A Nanobody on a Flavin Reductase: Reading Substitutions Trial by Trial

How does one protein surface satisfy a patch that is greasy in one place and charged in the next? That is the problem posed by this site on RutF, an NADH-FMN oxidoreductase of the flavin reductase family from Cohaesibacter. The target's V84, A87, I20, I37, Y149 and Y154 offer nonpolar or aromatic surface. Around them sit basic R10, K80 and R85, acidic E81, E90, D92 and D96, and the polar ring of H129. A binder has to bury the first group without leaving the second unanswered.

The binder is a nanobody, numbered sequentially along the chain shown. Its structures, and the direction of every change in binding, are computed predictions that no measurement has confirmed.

Target sequence: MLKIDGMRLRKAMGQYGTGIAVATTLDGDGAPHGLTINSFNSVSLDPPLVLWSLSHKSGNLNAFSQSDHFAINVLSQQQKEISVRFATPEADRFTDTDWHQGETGSPLLRDVVACLECKVEQMVEGGDHVIFIGRVVAATHLELPPLLYHGGAYHSLGPALD
Starting nanobody: QVQLVESGGGLVQAGGSLRLSCAASRRLSSFNAMAWFRQAPGKEREFVAKIETKSGSTTYGDSVKGRFTISRDNAEYLVYLQMDSLKPEDTAVYYCAALLKLEFDWWDGEEIYWGQGTQVTVSS

Predicted structure:
């Protein structure tokens, strides 16, 4: 059986350009939790489903696993600082971030490209991660250029191709 | 918004000493490491020294080992580079850097914040 080197795998996956989002929820005490992700993807239109994955090693695992809701806050290219804040270990993520509670209770970040408020539909074991499948109950967007990630670096959106 | 400001550069004779300082706009412990790099005209940027912010562990480039010492102040807003036994080949712009490893779920993520640099010139 062939074995894949973890560094080689991460470098290959890094060539798949992605947007950047912040996944958010509340814990049982009503405290906000969130982290930067680039594992967000669509699943279904009917029912309206999306997914993302969370490492078993994440300090946010309990909050997300015990909550019945989360939000996906898709960041704009002006929000690189927010992406860094929610990706920085042990950072104070919410004090200096502009947010409010959405209809499901999940924190919604201001001025994001898109916001999807979700109820947890299913959690699926995926090796060293948990896959969260969410049913989208509310969706909003703005006409803002998105924050992109590729090759281990942040990027802005270039011109549309012909 | 991270700002790093270097100071202490200047002209010094070979064999002399200089101490560079780097003032950070945030507590050093908010980064994984602080480092010094240098770039001589027509050459690529070269690693000089690094200090891990949690452990205090230091690492040096081969060309400066035993002559340079990286350290930090007790308030953890200043990083120093003590440069002893300076040689003409140490002539370069010296850059302070703050290294922040990001917890991206799937990909290696790292931010590097750079100062604007300070010139060190070592004359024969």

In the starting model, CDR3 does most of the work. The binder's L102 and F104 cover nonpolar target residues, W106 and W107 lie against M13 and its neighbors, D108 pairs with R10, and E111 pairs with K80. The starting design is the first baseline.

Trial 1. D108 sits in CDR3 and forms a salt bridge with the target's R10. What does D108F do?
Result: Predicted affinity is higher, and F108 joins the baseline. The salt bridge disappears and F108 makes no steady target contact of its own. Nearby, the binder's D105 gains contacts with I37, S39 and H129, which may offset the loss, though the contacts do not fully explain the gain.

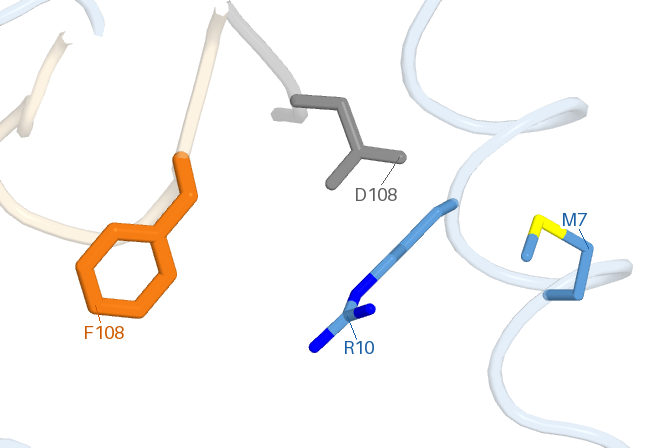
Close-up of D108F near the target's M7 and R10, with the old side chain gray, the new one orange and the target's residues blue. Only one of the repeated predictions is pictured each time, with dashes for its possible hydrogen bonds; a bond that most other predictions lack is treated as absent in the text.

Trial 2. Three CDR3 residues change together: F104M, D105G and W107Y. In the baseline, F104 covers I20, T36, A87 and Y149, D105 bonds with several strand and loop residues, and W107 lies on R10. How does the set fare?
Result: It ranks worse, and the baseline stands. The model finds no placement it can trust for the new side chains, so their contacts cannot be read. Glycine has no side chain with which to replace aspartate's bonds, which may contribute, but the trial cannot divide the blame among the three.

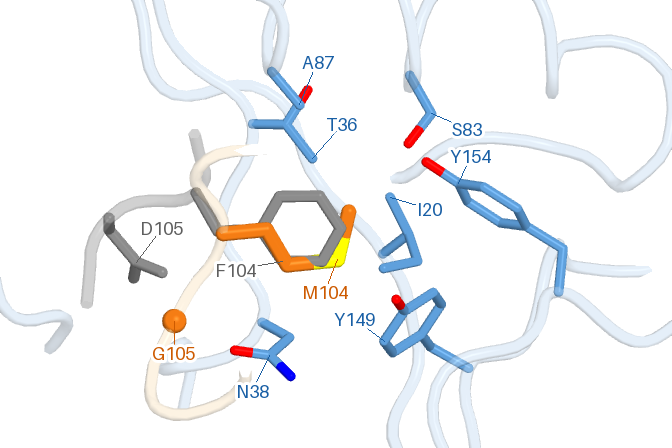
Close-up of F104M and D105G, with the target's I20, T36, N38, S83, A87, Y149 and Y154.

Trial 3. Y113, near the end of CDR3, only grazes the target's V84. What follows from Y113L?
Result: The variant underperforms the baseline by a wide margin in silico, so Y113 stays. The new model is again too uncertain to show where L113 goes. Leucine lacks tyrosine's aromatic ring and hydroxyl, but so slight an original contact does not explain so large a drop.

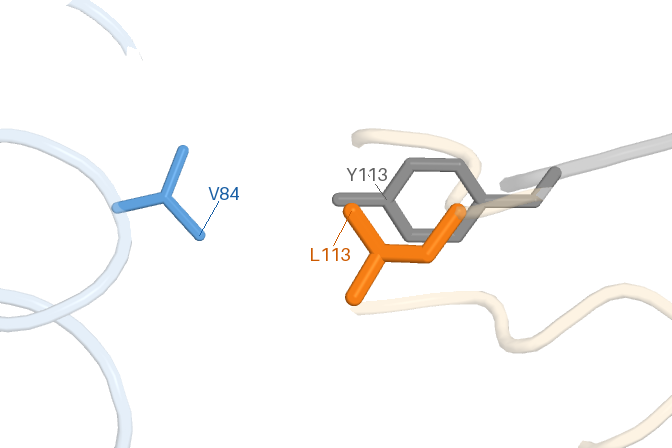
Close-up of Y113L beside the target's V84.

Trial 4. One substitution in CDR1, R26I, joins two in CDR3, L102F and F104I. R26 lies loosely near E81, L102 covers V84 and A87, and F104 covers I20, T36, A87 and Y149. What does the trio do?
Result: Predicted affinity increases greatly, and all three substitutions enter the baseline. The whole pose shifts. I26 now rests on R85 and D96, F102 reaches T88 and Y154 as well as V84 and A87, and I104 touches T36, N38, Y149 and Y154. The binder's Q1 and V2 gain contacts with E81, while D105 loses several. Wider nonpolar coverage is a plausible reason, but the gain belongs to the set.

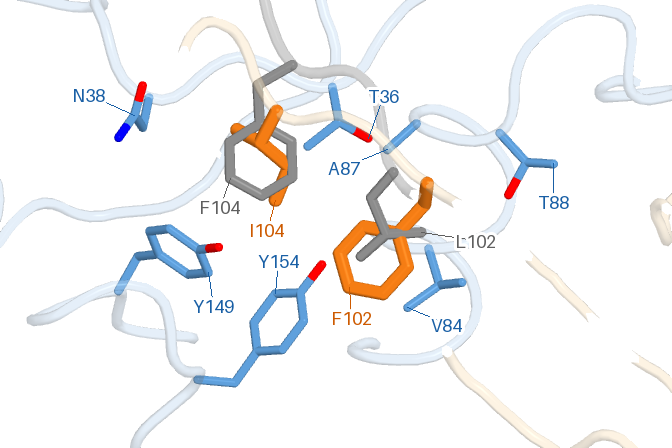
Close-up of L102F and F104I, with the target's T36, N38, V84, A87, T88, Y149 and Y154.

Trial 5. F108, carried from the first trial, has no steady target contact. What if it becomes polar, as F108N?
Result: Predicted affinity is far lower, and F108 remains. N108 makes no steady contact either. The visible losses are in CDR1, where I26 leaves R85 and R27 loses its salt bridge with D92. The contacts do not show how a change at 108 leads to this.

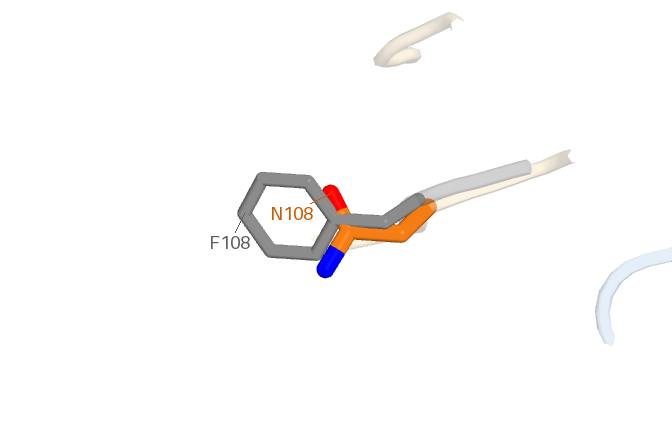
Close-up of F108N, where no target residue is close enough to be drawn.

Trial 6. S29 in CDR1 pairs with D92 of the target, backbone to backbone. Can the position take a large aromatic side chain, S29Y?
Result: It ranks far worse, and the baseline is unchanged. The pairing with D92 is lost and Y29 finds no steady contact. I26 also leaves R85 and D96, and new contacts from I104 and F108 do not make up for it. Tyrosine's much greater bulk is a likely cause.

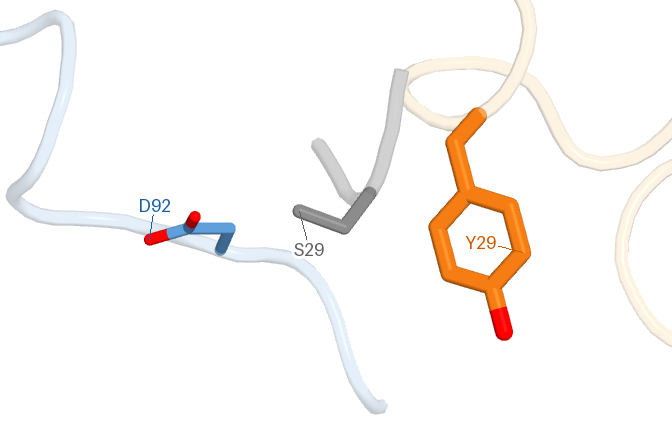
Close-up of S29Y beside the target's D92.

Trial 7. L100 in CDR3 rests on the target's V84 and T88. What happens when it is cut back to alanine, L100A?
Result: The variant outperforms the baseline in silico, and A100 is carried forward. A100 hardly reaches V84 or T88, and F102 gives up T88, yet the binder's E111 adds contact with K80. The smaller side chain may ease crowding, although the contacts alone would not have foretold a gain.

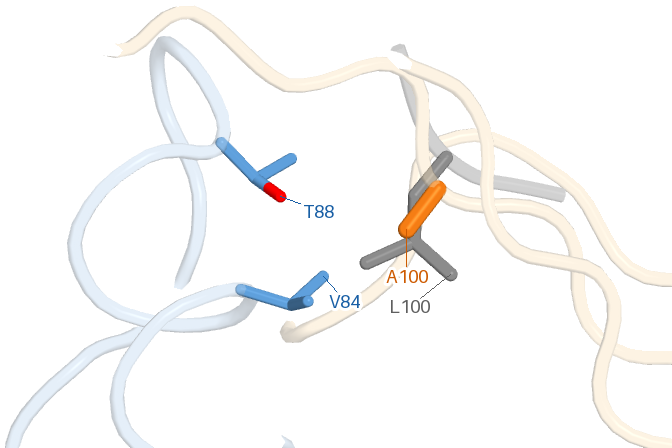
Close-up of L100A beside the target's V84 and T88.

Trial 8. I26R in CDR1 is combined with F102L and W107F in CDR3. In the baseline, I26 rests on R85 and D96, F102 on V84, A87 and Y154, and W107 on M13, G14, Y149 and G152. How does the combination rank?
Result: Far lower than the baseline, which is kept. R26 gains a salt bridge with E81 but brings its positive charge close to R85. L102 no longer touches Y154, and F107 trades G152 for N38. D105 also loses H129. Like charges repel, which may hurt, but three substitutions share this outcome.

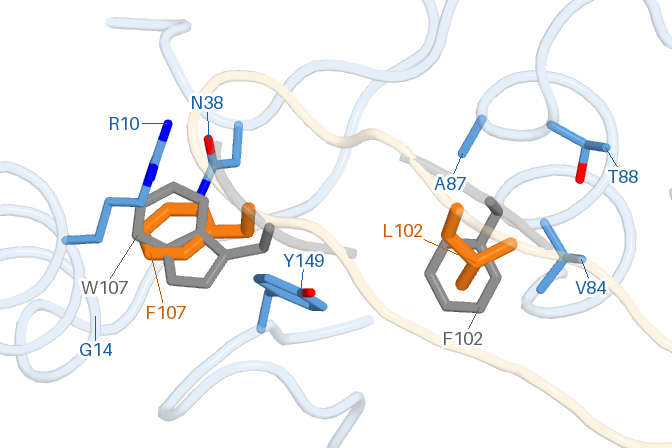
Close-up of F102L and W107F, with the target's R10, G14, N38, V84, A87, T88 and Y149.

Trial 9. R27 in CDR1 forms a salt bridge with D92, and its backbone bonds to D96. Does R27T, which removes the charge, matter?
Result: Predicted affinity is about the same, so the baseline stays. T27 still touches D92 and keeps the backbone bond to D96. The lost salt bridge apparently contributes little to this prediction.

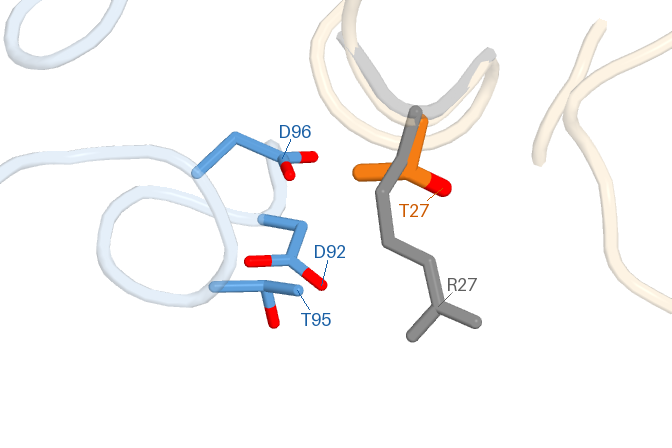
Close-up of R27T, with the target's D92, T95 and D96.

Trial 10. N32, also in CDR1, has only marginal contact with T88 and P89. What does the smaller N32S do?
Result: It ranks level with the baseline, which is retained. S32 stays near T88 but not P89, while R27 adds contact with D92. One small polar side chain replaces another where little was touching, so a flat result is reasonable.

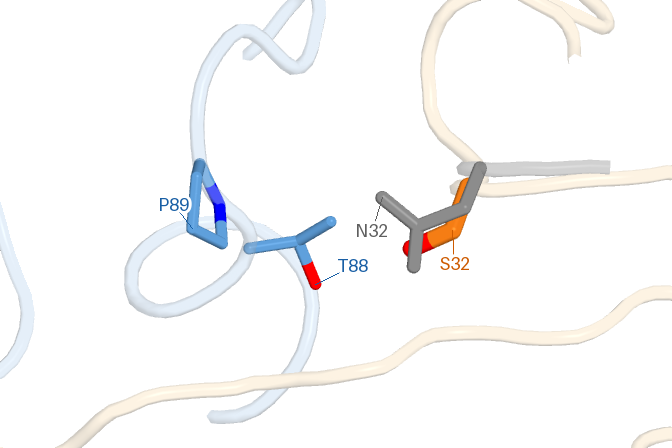
Close-up of N32S beside the target's T88 and P89.

Trial 11. F102 covers V84, A87 and Y154. What does F102L do on its own?
Result: Predicted affinity decreases sharply, and F102 stays. L102 keeps V84 and A87 but loses Y154. I104 and D105 gain nonpolar contacts, while the CDR1 residues I26 and S30 lose theirs with D96 and D92. Leucine's smaller, non-aromatic side chain probably covers this patch less well.

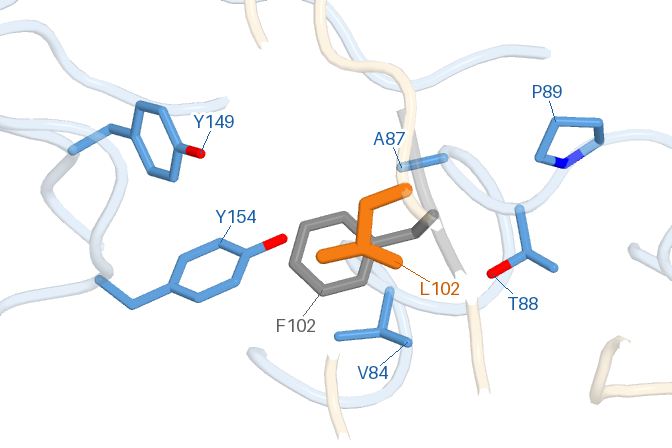
Close-up of F102L, with the target's V84, A87, T88, P89, Y149 and Y154.

Trial 12. Position 32 is tried again, this time with a large aromatic residue: N32F. Does it find something to cover?
Result: It ranks worse, and N32 remains. F32 still only brushes T88 and no longer reaches P89. Phenylalanine probably adds nonpolar bulk without burying it against the target.

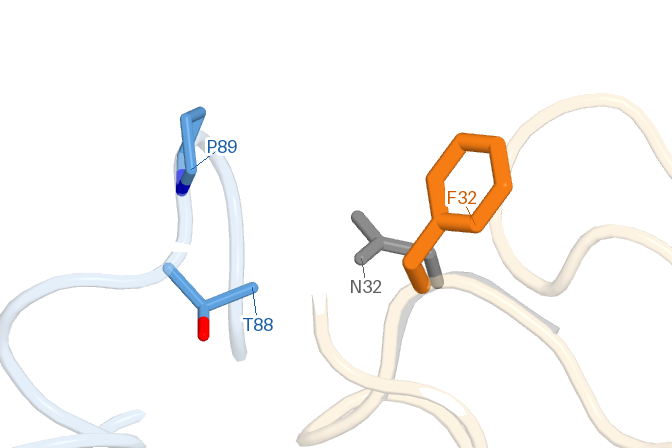
Close-up of N32F beside the target's T88 and P89.

Trial 13. Would a ring that is more polar serve at position 102, as F102H?
Result: The variant underperforms the baseline in silico, and F102 is kept. H102 holds V84 and A87 but, as leucine did, loses Y154. Gains by R27 at D92 and W107 at G151 do not compensate. Histidine's polarity likely suits this nonpolar patch less well.

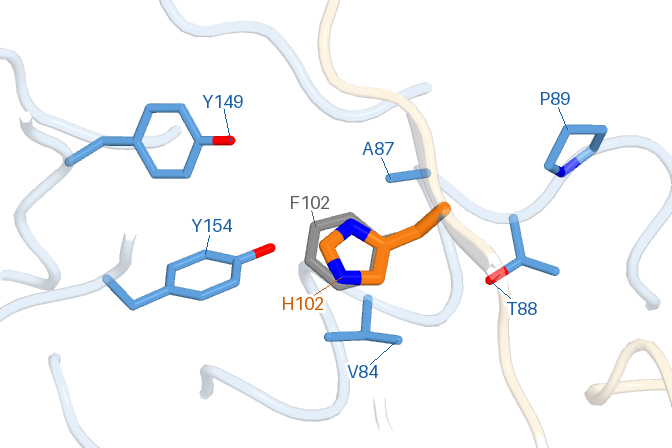
Close-up of F102H, with the target's V84, A87, T88, P89, Y149 and Y154.

Trial 14. R27K keeps the positive charge at position 27 but changes its shape. Is the difference felt?
Result: Predicted affinity does not noticeably change, and the baseline stands. K27 loses the salt bridge with D92 but keeps the backbone bond to D96. As with threonine, the salt bridge seems to count for little here.

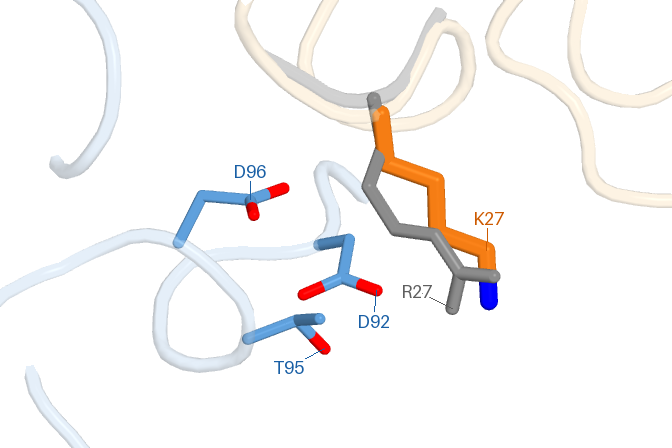
Close-up of R27K, with the target's D92, T95 and D96.

Trial 15. Three CDR3 substitutions arrive together: F102L, W107F and Y113R. Y113 now rests on E81. Does a positive charge there help the set?
Result: The set ranks far lower, and the baseline holds. R113 does form a salt bridge with E81, as opposite charges suggest. Yet L102 loses Y154, F107 loses G152, D105 loses H129 and E111 loses its packing on K80. F102L was already costly alone, so the other two cannot be judged separately.

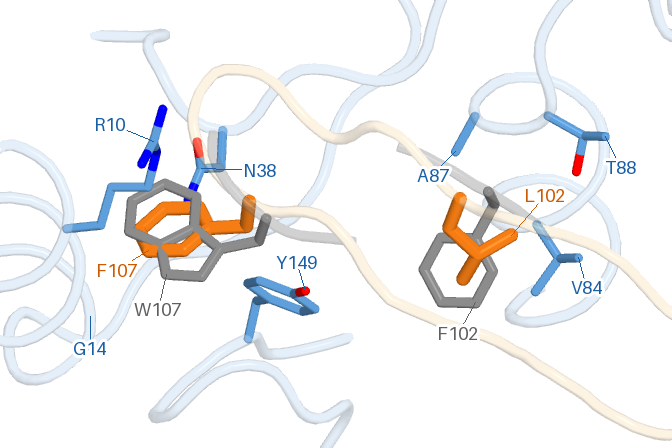
Close-up of F102L and W107F, with the target's R10, G14, N38, V84, A87, T88 and Y149.

Trial 16. D105 in CDR3 hydrogen-bonds to the target's H129 and lies against it. Can an uncharged residue take over, as D105T?
Result: Predicted affinity is lower, and D105 stays. T105 bonds to N38 instead, leaving H129 without its partner. The loss of aspartate's negative charge beside histidine is a plausible reason.

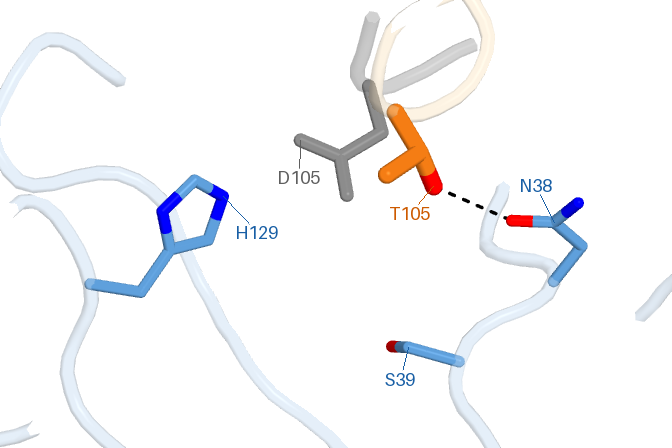
Close-up of D105T, with the target's N38, S39 and H129.

Trial 17. I26R and S30G in CDR1 are joined by F102L in CDR3. S30 bonds through its side chain to the backbone of D92. What is the combined effect?
Result: It ranks far worse than the baseline, which does not change. R26 pairs with E81 but sits near the like-charged R85, G30 makes no steady contact, and L102 again loses Y154. Glycine has no side chain to replace serine's bond, but F102L alone could account for much of the fall.

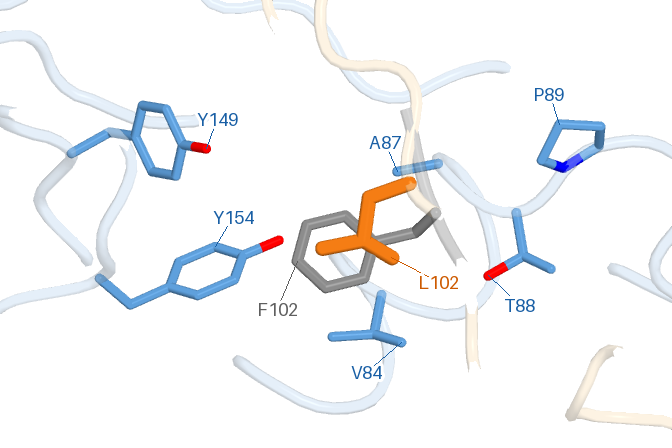
Close-up of F102L, with the target's V84, A87, T88, P89, Y149 and Y154.

Trial 18. What if S30 alone becomes nonpolar, S30I?
Result: Predicted affinity drops by a large margin, and S30 is retained. I30 rests on R85 but gives up the bond to D92, and S29 loses its backbone pairing with D92 as well. A nonpolar side chain cannot replace serine's hydrogen bond, which probably matters beside this acidic loop.

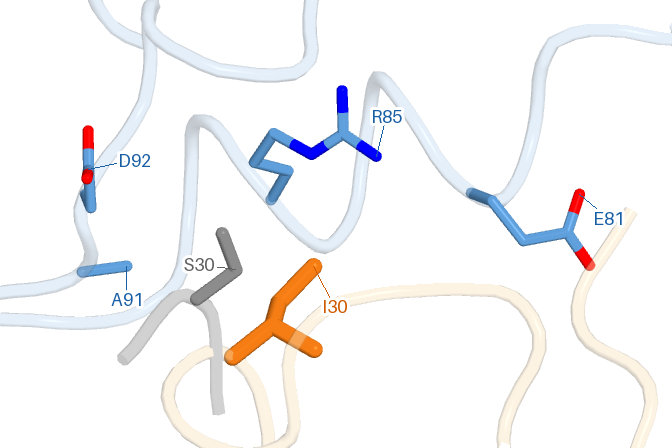
Close-up of S30I, with the target's E81, R85, A91 and D92.

The best design overall is therefore the baseline set in trial 7. It carries R26I, L100A, L102F, F104I and D108F, and its predicted affinity is far higher than that of the start.

Final nanobody: QVQLVESGGGLVQAGGSLRLSCAASIRLSSFNAMAWFRQAPGKEREFVAKIETKSGSTTYGDSVKGRFTISRDNAEYLVYLQMDSLKPEDTAVYYCAALAKFEIDWWFGEEIYWGQGTQVTVSS

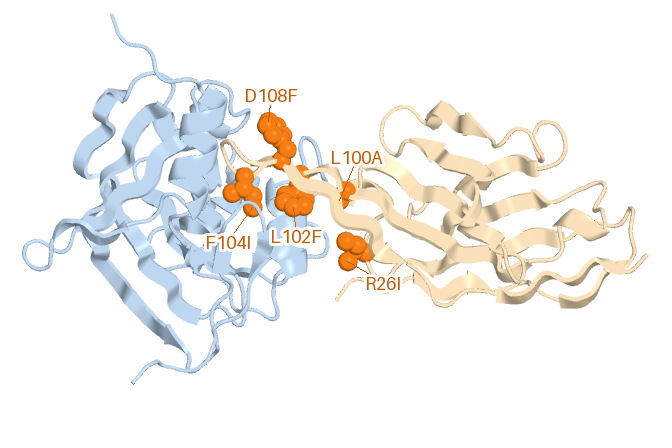
The whole final complex, with the target pale blue, the binder pale orange and the side chains that differ from the start as orange spheres.

What does this target want from a binder? The predictions favor a broad, nonpolar aromatic residue at 102, against V84, A87 and Y154; leucine and histidine each rank lower there when tried alone. Isoleucine at 104 and 26 belongs to the favored set, but neither was tested alone, and the case against arginine at 26 is clouded by F102L in both trials. At 105 the predictions favor aspartate facing H129 over threonine.

In CDR1, they favor small, polar serines at 29 and 30 beside D92, and disfavor tyrosine at 29 and isoleucine at 30. Position 27 is tolerant, since arginine, lysine and threonine rank alike. Position 32 accepts asparagine or serine but not phenylalanine.

Some preferences lack a contact to explain them. Phenylalanine at 108 ranks above both aspartate and asparagine without steadily touching the target, alanine at 100 ranks above leucine, and tyrosine at 113 ranks well above leucine. W107 was changed only in company, so its own worth is unsettled. W106 on M13 and H129, and E111 paired with K80, were never varied; keeping them is a cautious choice, not a tested one.

The things to avoid, on these predictions, are bulk at 29 or 32, a nonpolar side chain at 30, and any trade at 102 that gives up Y154. A new salt bridge is no guarantee either: those gained with E81 came in sets that ranked far lower.